# A nanobody against ribonucleoside-diphosphate reductase

Target, ribonucleoside-diphosphate reductase: MVEIKGKIIGFRLLENKEDDKQKPLIRNQVVHGYTIKISYNDHSLYFTLNFDEQGNLLELFVNSSSTSSSTNAYIQAIARMVSNQLKYRIPIEKIIKHLDNLDSGETYLVKFPGMKKSKFIKSIPDLIAKVLTYYKDEETLKKISQGNNLDEKPEEKYNDETKIEVKTSSITCPSCGSNSVKVEEGCFTCLSCGYSKCG

Starting nanobody, numbered sequentially: EVQLVESGGGLVQPGGSLRLSCAASGFTLDIYLMAWFRQAPGKEREFVAESYIGFDPNYGASVVGRFTMSRDDSKNTVYLQMNSLRAEDTAVYYCAASSPGGGGGGFDYWGQGTLVTVSS

Backbone model:
Amino acid sequence: MVEIKGKIIGFRLLENKEDDKQKPLIRNQVVHGYTIKISYNDHSLYFTLNFDEQGNLLELFVNSSSTSSSTNAYIQAIARMVSNQLKYRIPIEKIIKHLDNLDSGETYLVKFPGMKKSKFIKSIPDLIAKVLTYYKDEETLKKISQGNNLDEKPEEKYNDETKIEVKTSSITCPSCGSNSVKVEEGCFTCLSCGYSKCG
Amino acid sequence: EVQLVESGGGLVQPGGSLRLSCAASGFTLDIYLMAWFRQAPGKEREFVAESYIGFDPNYGASVVGRFTMSRDDSKNTVYLQMNSLRAEDTAVYYCAASSPGGGGGGFDYWGQGTLVTVSS
């Protein structure tokens, strides 16, 4: 009820639309979803992403056996809060913004399913943000489950206008066997799995 | 009612082997992350192994190369084959199951545990 008087009769909120947004989405008894495994700091985390019939993300679950009980409790709390926000139609970009780039003081190189290059991840909340960013569309996960790589827009724009040098490396990572490695200043770094050795 | 029942624990000499079983009832394994944990007296519970359908098993650093986890979905049972046992493997071994969205401790269901003693 608006309280403005005089020539203005009052303001009416669009309460029926706002009231509908205050109600949670009703989850179907059967949903389609995917579970992906990501290694973070030598721990395996299993992300389950379930989608509605339009391919929009409905819920996120995260499971881990190897993290400490305290860490696992925080992971579960974040995953439940993400799922609840999705249930109330919070735009996923706003959810991601609250988690993205949170810094724990430790950074780990993480390989994401369907991506060729590993990414530096600053924390478990940051990891969750990247999972949401990369996999929020069901079509992305469908392609990965069929053995396809993600459609990234890397430096492909360079292919049309410039000569491309093919570079190969005979050095392979002793941990994962990848030939995507970097050697600088006496340090070996695997760009695929994050293995590193200095000295 | 959901139950996890471990069996196969016992006394074994160093270098010996044991196979633990964990039989599940009241649910099917196929959507659960199944794990083995162990707890020695006076120590914190330690991750041993995990298995999720469709993925390779993972192992704790202290047991990798010696222990093998497997599952038999037709028998609704997971196994832990323990080889090259050492005195430090002496512990109560627990089977646990976690569904998507598991509880605050990460695992919905726990077995009662089975004692493994590696005698000197």
């Amino acid at each position: 009820m608006v309280e403005i008087k005089g020539k203005i009769i009052g303001f009416r909120l669009l309460e029926n639309k706002e009231d509908d947004k205050q109600k949670p989405l009703i989850r179907n008894q059967v949903v389609h979803g995917y579970t992906i495994k990501i290694s973070y700091n030598d721990h395996s985390l299993y992300f389950t992403l379930n989608f509605d019939e339009q391919g929009n993300l409905l819920e996120l679950f995260v499971n881990s056996s190897s993290t400490s009980s305290s860490t696992n409790a925080y992971i579960q709390a974040i995953a439940r809060m993400v799922s609840n926000q999705l249930k109330y139609r919070i735009p996923i970009e706003k959810i991601i913004k609250h988690l993205d780039n949170l810094d724990s003081g430790e950074t780990y190189l993480v390989k994401f399913p369907g991506m060729k290059k590993s990414k530096f991840i600053k924390s478990i909340p940051d990891l969750i943000a990247k999972v949401l960013t990369y996999y929020k569309d069901e079509e992305t996960l469908k392609k990965i489950s069929q053995g396809n790589n993600l459609d990234e827009k890397p430096e492909e724009k360079y292919n049309d206008e410039t000569k491309i040098e093919v570079k190969t490396s005979s050095i392979t990572c002793p941990s994962c066997g990848s030939n995507s490695v970097k050697v600088e200043e006496g340090c070996f770094t695997c760009l695929s799995c994050g293995y590193s050795k200095c000295g | 009612e959901v139950q996890l029942v471990e069996s196969g624990g016992g006394l074994v000499q160093p270098g010996g082997s044991l196979r633990l079983s964990c039989a599940a009832s009241g649910f099917t394994l196929d959507i659960y992350l199944m794990a083995w944990f162990r707890q020695a007296p006076g120590k914190e519970r330690e991750f041993v192994a995990e298995s999720y359908i469709g993925f390779d098993p993972n192992y704790g650093a202290s047991v990798v190369g010696r222990f093998t986890m497997s599952r038999d979905d037709s028998k609704n049972t997971v196994y832990l084959q323990m080889n090259s046992l050492r005195a430090e493997d002496t512990a109560v071994y627990y089977c646990a199951a976690s569904s998507p969205g598991g509880g605050g401790g990460g695992f919905d269901y726990w077995g009662q545990g089975t004692l493994v003693t590696v005698s000197s």

All structures and effects described here were computed by a prediction model, not measured, and may not reflect real binding.

## CDR2 and the neighbouring loops

Versus the starting nanobody, Y52F/S98L/P100I was predicted to bind better. In CDR2, F52 kept the contact with target Y46 but left T35. In CDR3, L98 replaced a hydrogen bond to target N63 with packing, and I100 lay against Y46 and N63, whereas proline had met F61. The pose shifted, and binder G101 replaced S99 as a backbone partner of N63. Added nonpolar contact may have helped, although no mutation was isolated. This variant became the parent sequence, against which the next were compared.

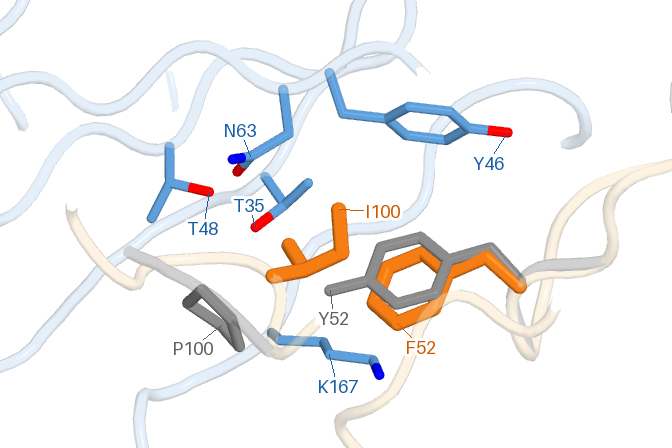
P100I and Y52F near target T35, Y46 and N63, with the old binder overlaid on the new pose (old side chains gray, new orange, target blue). Here and below, any dashes link polar atoms that lie close in one sampled model; the text follows the consensus of the predictions, so the two can differ.

The predicted effect of G26R/F55L was much weaker binding. Binder G26 in CDR1 had made no lasting contact, whereas F55 in CDR2 had rested against target K37 and Y46. The variant could not be placed reliably.

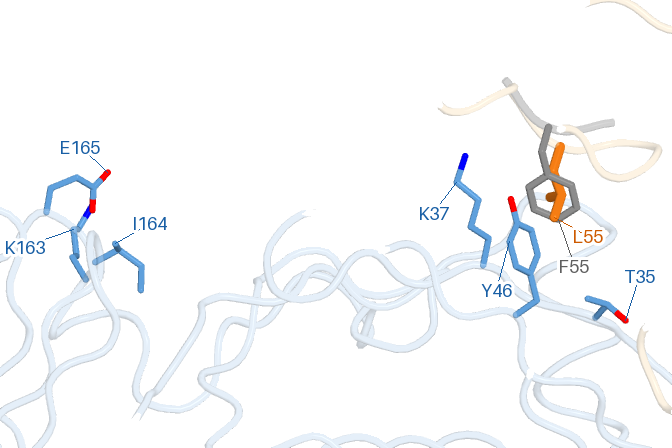
F55L near target T35, K37 and Y46.

With F55L alone, the modelled interaction lost much of the parent sequence's strength, and placement was again uncertain. Leucine is also hydrophobic, so the target strands bearing K37 and Y46 probably favored the broad, flat aromatic ring.

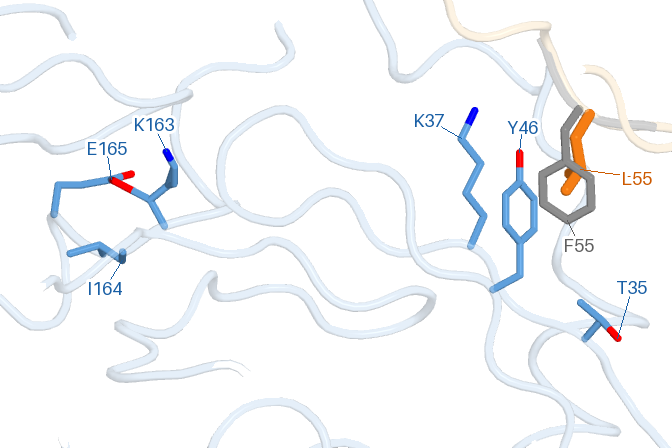
The single mutation F55L beside target T35, K37 and Y46.

I31D/L98A was predicted to reduce affinity sharply. Binder I31 in CDR1 had no stable partner, but L98 had leaned against target N63. Alanine may have been too small there, although the added charge at 31 could also have mattered, and no dependable complex emerged to distinguish them.

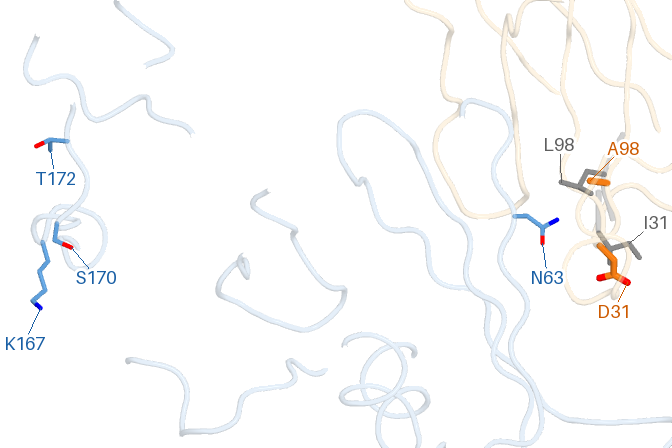
L98A and I31D, with target N63, K167, S170 and T172.

With Y32G/F55S/G102E, the target was expected to find the nanobody a far looser partner. Binder Y32 had made no persistent contact, G102 had only grazed target F61 and N63, and the new binding mode was unresolved. Removing the F55 ring, already costly alone, could have sufficed.

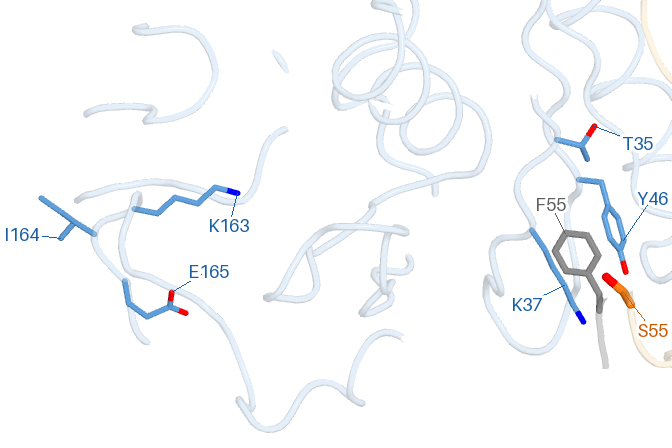
F55S near target T35, K37 and Y46.

The I31S/S99L variant was predicted to associate more readily than the parent sequence, and replaced it. Binder position 31 still had no regular partner, while L99 in CDR3 newly brushed target N63. These contacts did little to explain the gain.

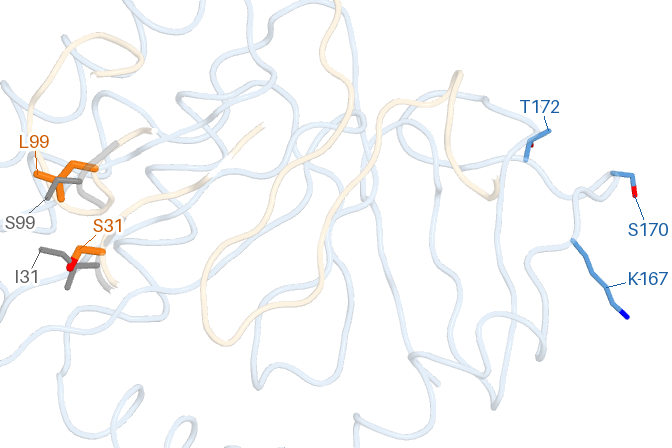
S99L and I31S, with target K167, S170 and T172.

## Around target Y46 and the helices

Versus the parent sequence, E50Q/G105D was predicted to bind far worse. Binder E50 in CDR2 had hydrogen-bonded to target Y46 and S65 and lain against the tyrosine, but glutamine kept only the S65 bond. D105 in CDR3 retained the backbone bond to target N72 and added a salt bridge with R80. Carboxylates accept hydrogen bonds from tyrosine well, and that loss may have outweighed the new ion pair.

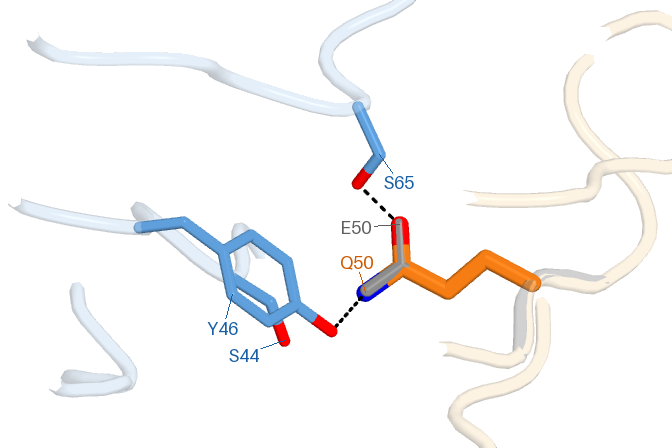
E50Q near target S44, Y46 and S65, with the old binder overlaid on the new pose.

The expected effect of L33V/F52N/G103S was much weaker binding, and no trustworthy pose was found. Binder L33 in CDR1 and F52 had both contacted target Y46, while the G103 backbone had bonded to R80. Less nonpolar cover for Y46 or a less flexible CDR3 could have been responsible.

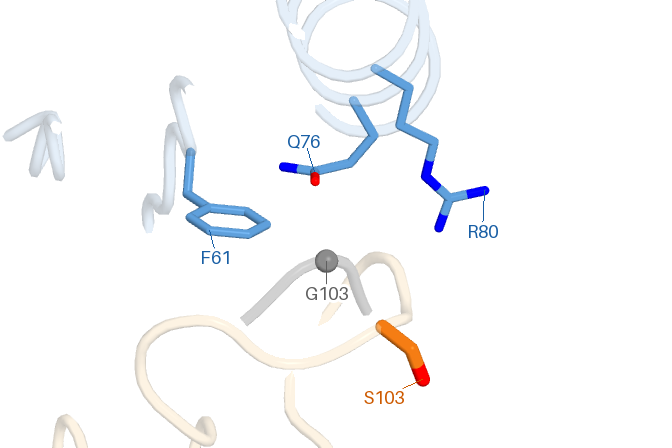
G103S near target F61, Q76 and R80, with the variant overlaid on the earlier pose.

The modelled interaction of L33N/F107R lost strength against the parent sequence. Binder N33 only skimmed target Y46 and S65, and R107 in CDR3 gave up phenylalanine's contact with S65. Binder G104 gained backbone bonds to Q76 and R80, but the bonds from N58 to target K37 and G105 to target N72 disappeared. Polar side chains seemed poor substitutes for this nonpolar pair.

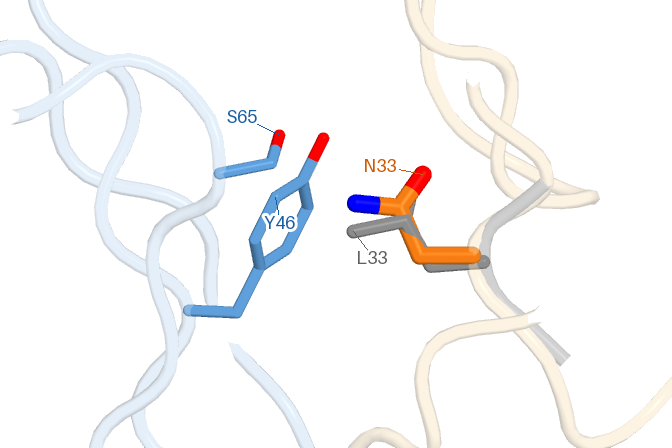
L33N near target Y46 and S65, with the old binder overlaid on the new pose.

L99Y/G104L/G105I was predicted to reduce affinity. Binder Y99 reached target R12, L104 stayed marginal to Q76 and R80, and I105 traded the backbone bond to N72 for contact with A73 and Q76. The pose moved, and binder I100 and G101 lost their hold on target N63, despite new contacts elsewhere. Bulky residues may have prevented the glycine-rich loop from settling against the helices.

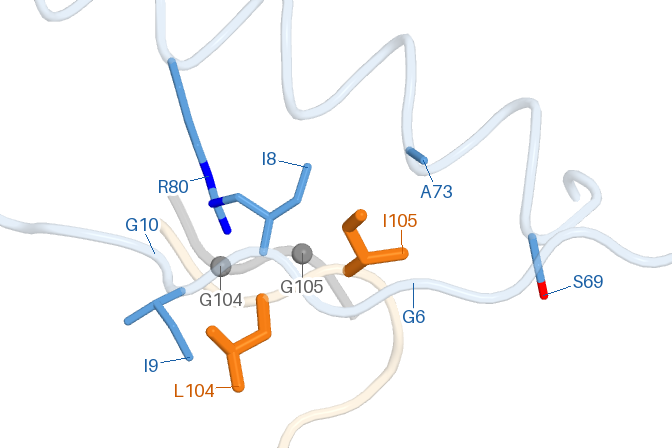
G105I and G104L near target S69, A73 and R80, with the old binder overlaid on the new pose.

## The loops and the periphery of the site

With L29F, the target was expected to find the nanobody a tighter partner, and the mutation entered the parent sequence. Neither side chain at this CDR1 position made sustained target contact. The pose shifted, so the effect may have been indirect, perhaps through loop shape.

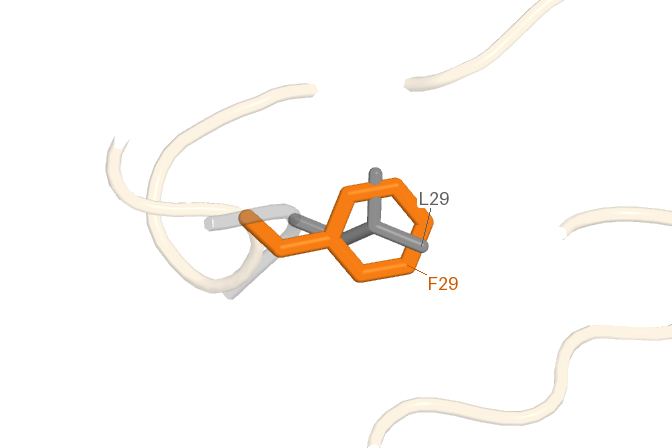
L29F, with the old binder overlaid on the new pose and no target residue close enough to draw.

The D56E/G101E variant was predicted to associate less readily than the parent sequence. Binder E56 in CDR2 preserved the backbone bond to target K37. E101 formed a salt bridge with target R27 and met T48 and F61, but its backbone bond to N63 vanished, as did the contact of binder I100 with N63. New interactions again seemed not to compensate for disturbing that anchor.

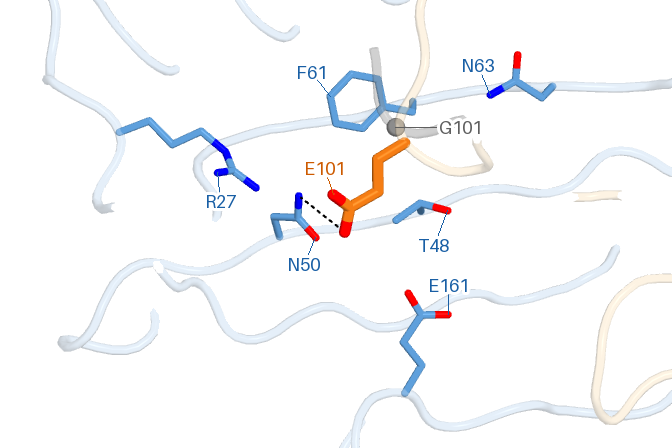
G101E near target R27, T48, F61 and N63.

Versus the parent sequence, E50I/D56R was predicted to bind far worse, with no credible placement. Isoleucine could not reproduce the hydrogen bonds from binder E50 to target Y46 and S65, and R56 introduced positive charge where the backbone had bonded to target K37. Either could have contributed.

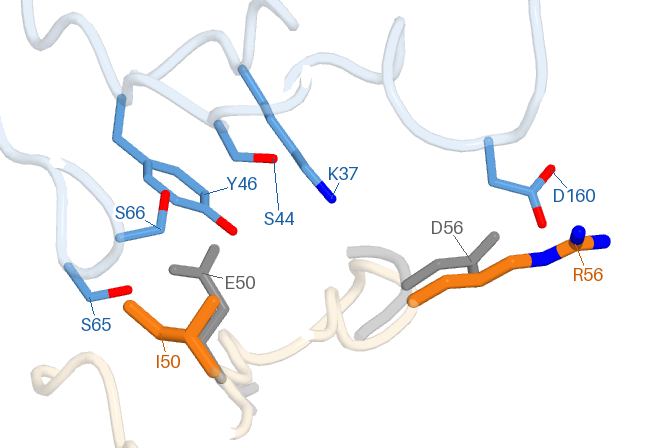
E50I and D56R near target K37, Y46 and S65, with the variant overlaid on the earlier pose.

The predicted effect of T28P/F107M was stronger binding, and both mutations joined the parent sequence. Binder position 28 in CDR1 remained without a consistent partner. M107 kept the contact with target S65, while binder L98 gained contacts with S64 and S65. Flexible methionine may have let CDR3 fit this target loop more closely, or proline may have stiffened CDR1.

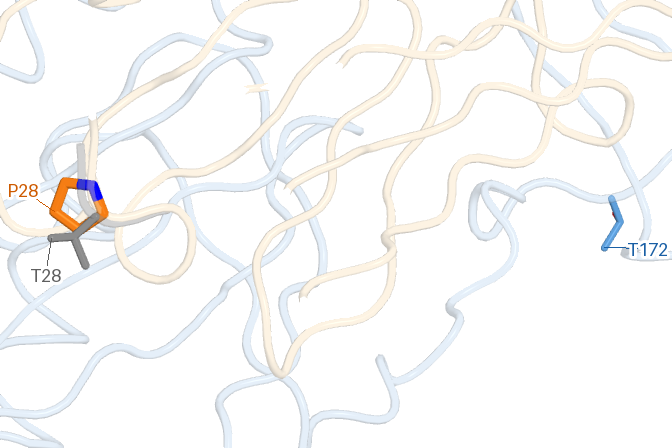
T28P, with target T172.

The modelled interaction of F55D/L99F lost considerable strength against the parent sequence. Binder F55 had spanned target T35, I36, K37 and Y46, whereas aspartate offered only a salt bridge with K37. F99, like leucine, just grazed target N63. Binder F52 also left Y46, and L98 moved from S64 and S65 to N63. Charge apparently could not replace the ring's broad contact.

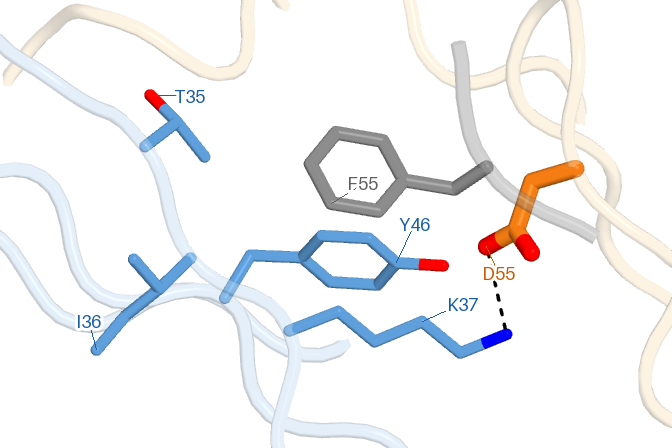
F55D near target T35, I36, K37 and Y46.

L33P/E50N/G105A was predicted to reduce affinity greatly, and its pose was unreliable. Binder L33 and E50 had both engaged target Y46, and the G105 backbone had bonded to N72. Proline could have distorted the nanobody, and asparagine may have been too short to replace glutamate.

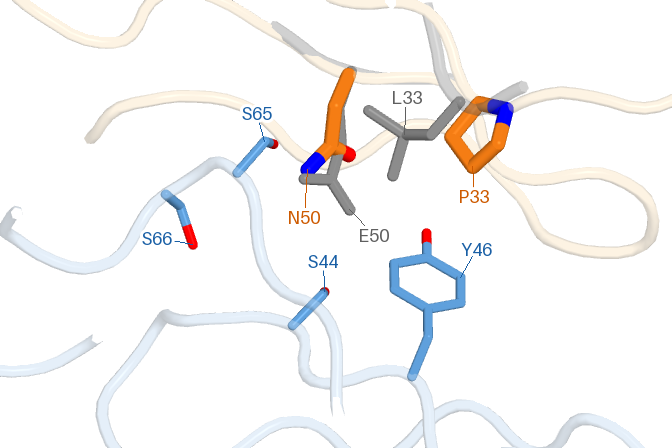
E50N and L33P near target Y46, S65 and S66, with the variant overlaid on the earlier pose.

With D56E/L98V, the target was expected to find the nanobody a looser partner. Binder E56 still bonded to target K37 through its backbone, but V98 left S64 and S65 and scarcely reached N63. Binder L99 gained a backbone bond to N63, while G105 lost its bond to N72. Valine was probably too short, although an effect of D56E could not be excluded.

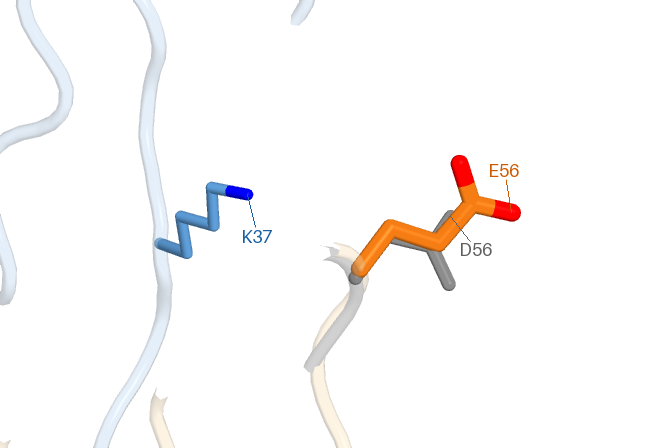
D56E beside target K37.

The D56G variant was predicted to associate about as readily as the parent sequence, which was retained. Glycine kept the backbone bond to target K37, suggesting that the aspartate side chain contributed little.

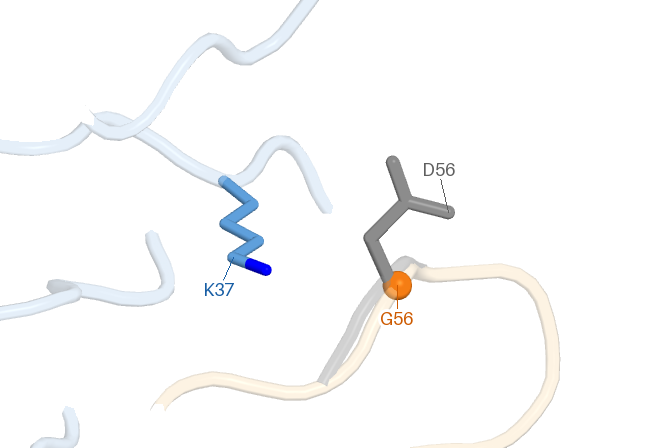
D56G beside target K37, with the old binder overlaid on the new pose.

## Preferences of the target

The best design carried T28P/L29F/I31S/Y52F/S98L/S99L/P100I/F107M. It was predicted to bind far better than the starting nanobody, with a confidently modelled interface.

Final sequence: EVQLVESGGGLVQPGGSLRLSCAASGFPFDSYLMAWFRQAPGKEREFVAESFIGFDPNYGASVVGRFTMSRDDSKNTVYLQMNSLRAEDTAVYYCAALLIGGGGGGMDYWGQGTLVTVSS

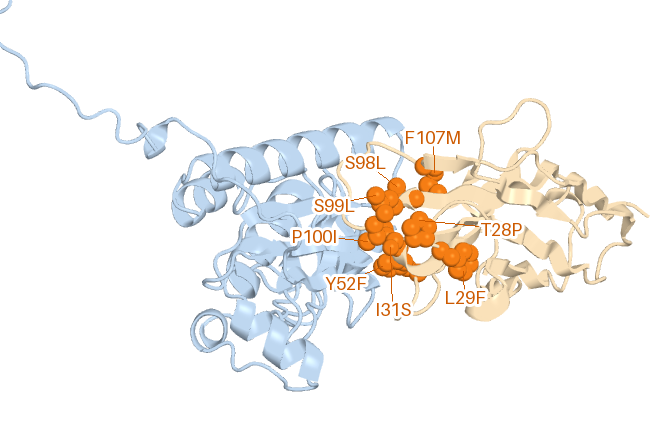
The final complex, with the target pale blue, the binder pale orange and mutated side chains as orange spheres.

The predictions favored surrounding target Y46 with the nonpolar binder residues L33, F52, F55 and I100, with E50 hydrogen-bonding to Y46 and S65. The aromatic ring at 55 was the best-supported requirement, since even leucine alone was very costly. Every variant altering L33 or E50 also fared worse, though each carried other mutations.

Against the target loop from S64 to S66, the predictions favored nonpolar side chains at binder positions 98 and 107, here leucine and methionine, alongside framework F47. Binder N58 hydrogen-bonded to target K37 and S44, whereas position 56 bonded through its backbone and tolerated glycine. Glycines at 101 to 105 supplied backbone bonds to target N63, N72 and R80, and phenylalanine was preferred over leucine at 29 despite making no lasting contact.

The predictions argued against shortening L98, crowding the CDR3 glycines, or exchanging existing packing and hydrogen bonds for charge pairs, as new salt bridges to target R27, K37 and R80 all appeared in variants expected to bind more weakly.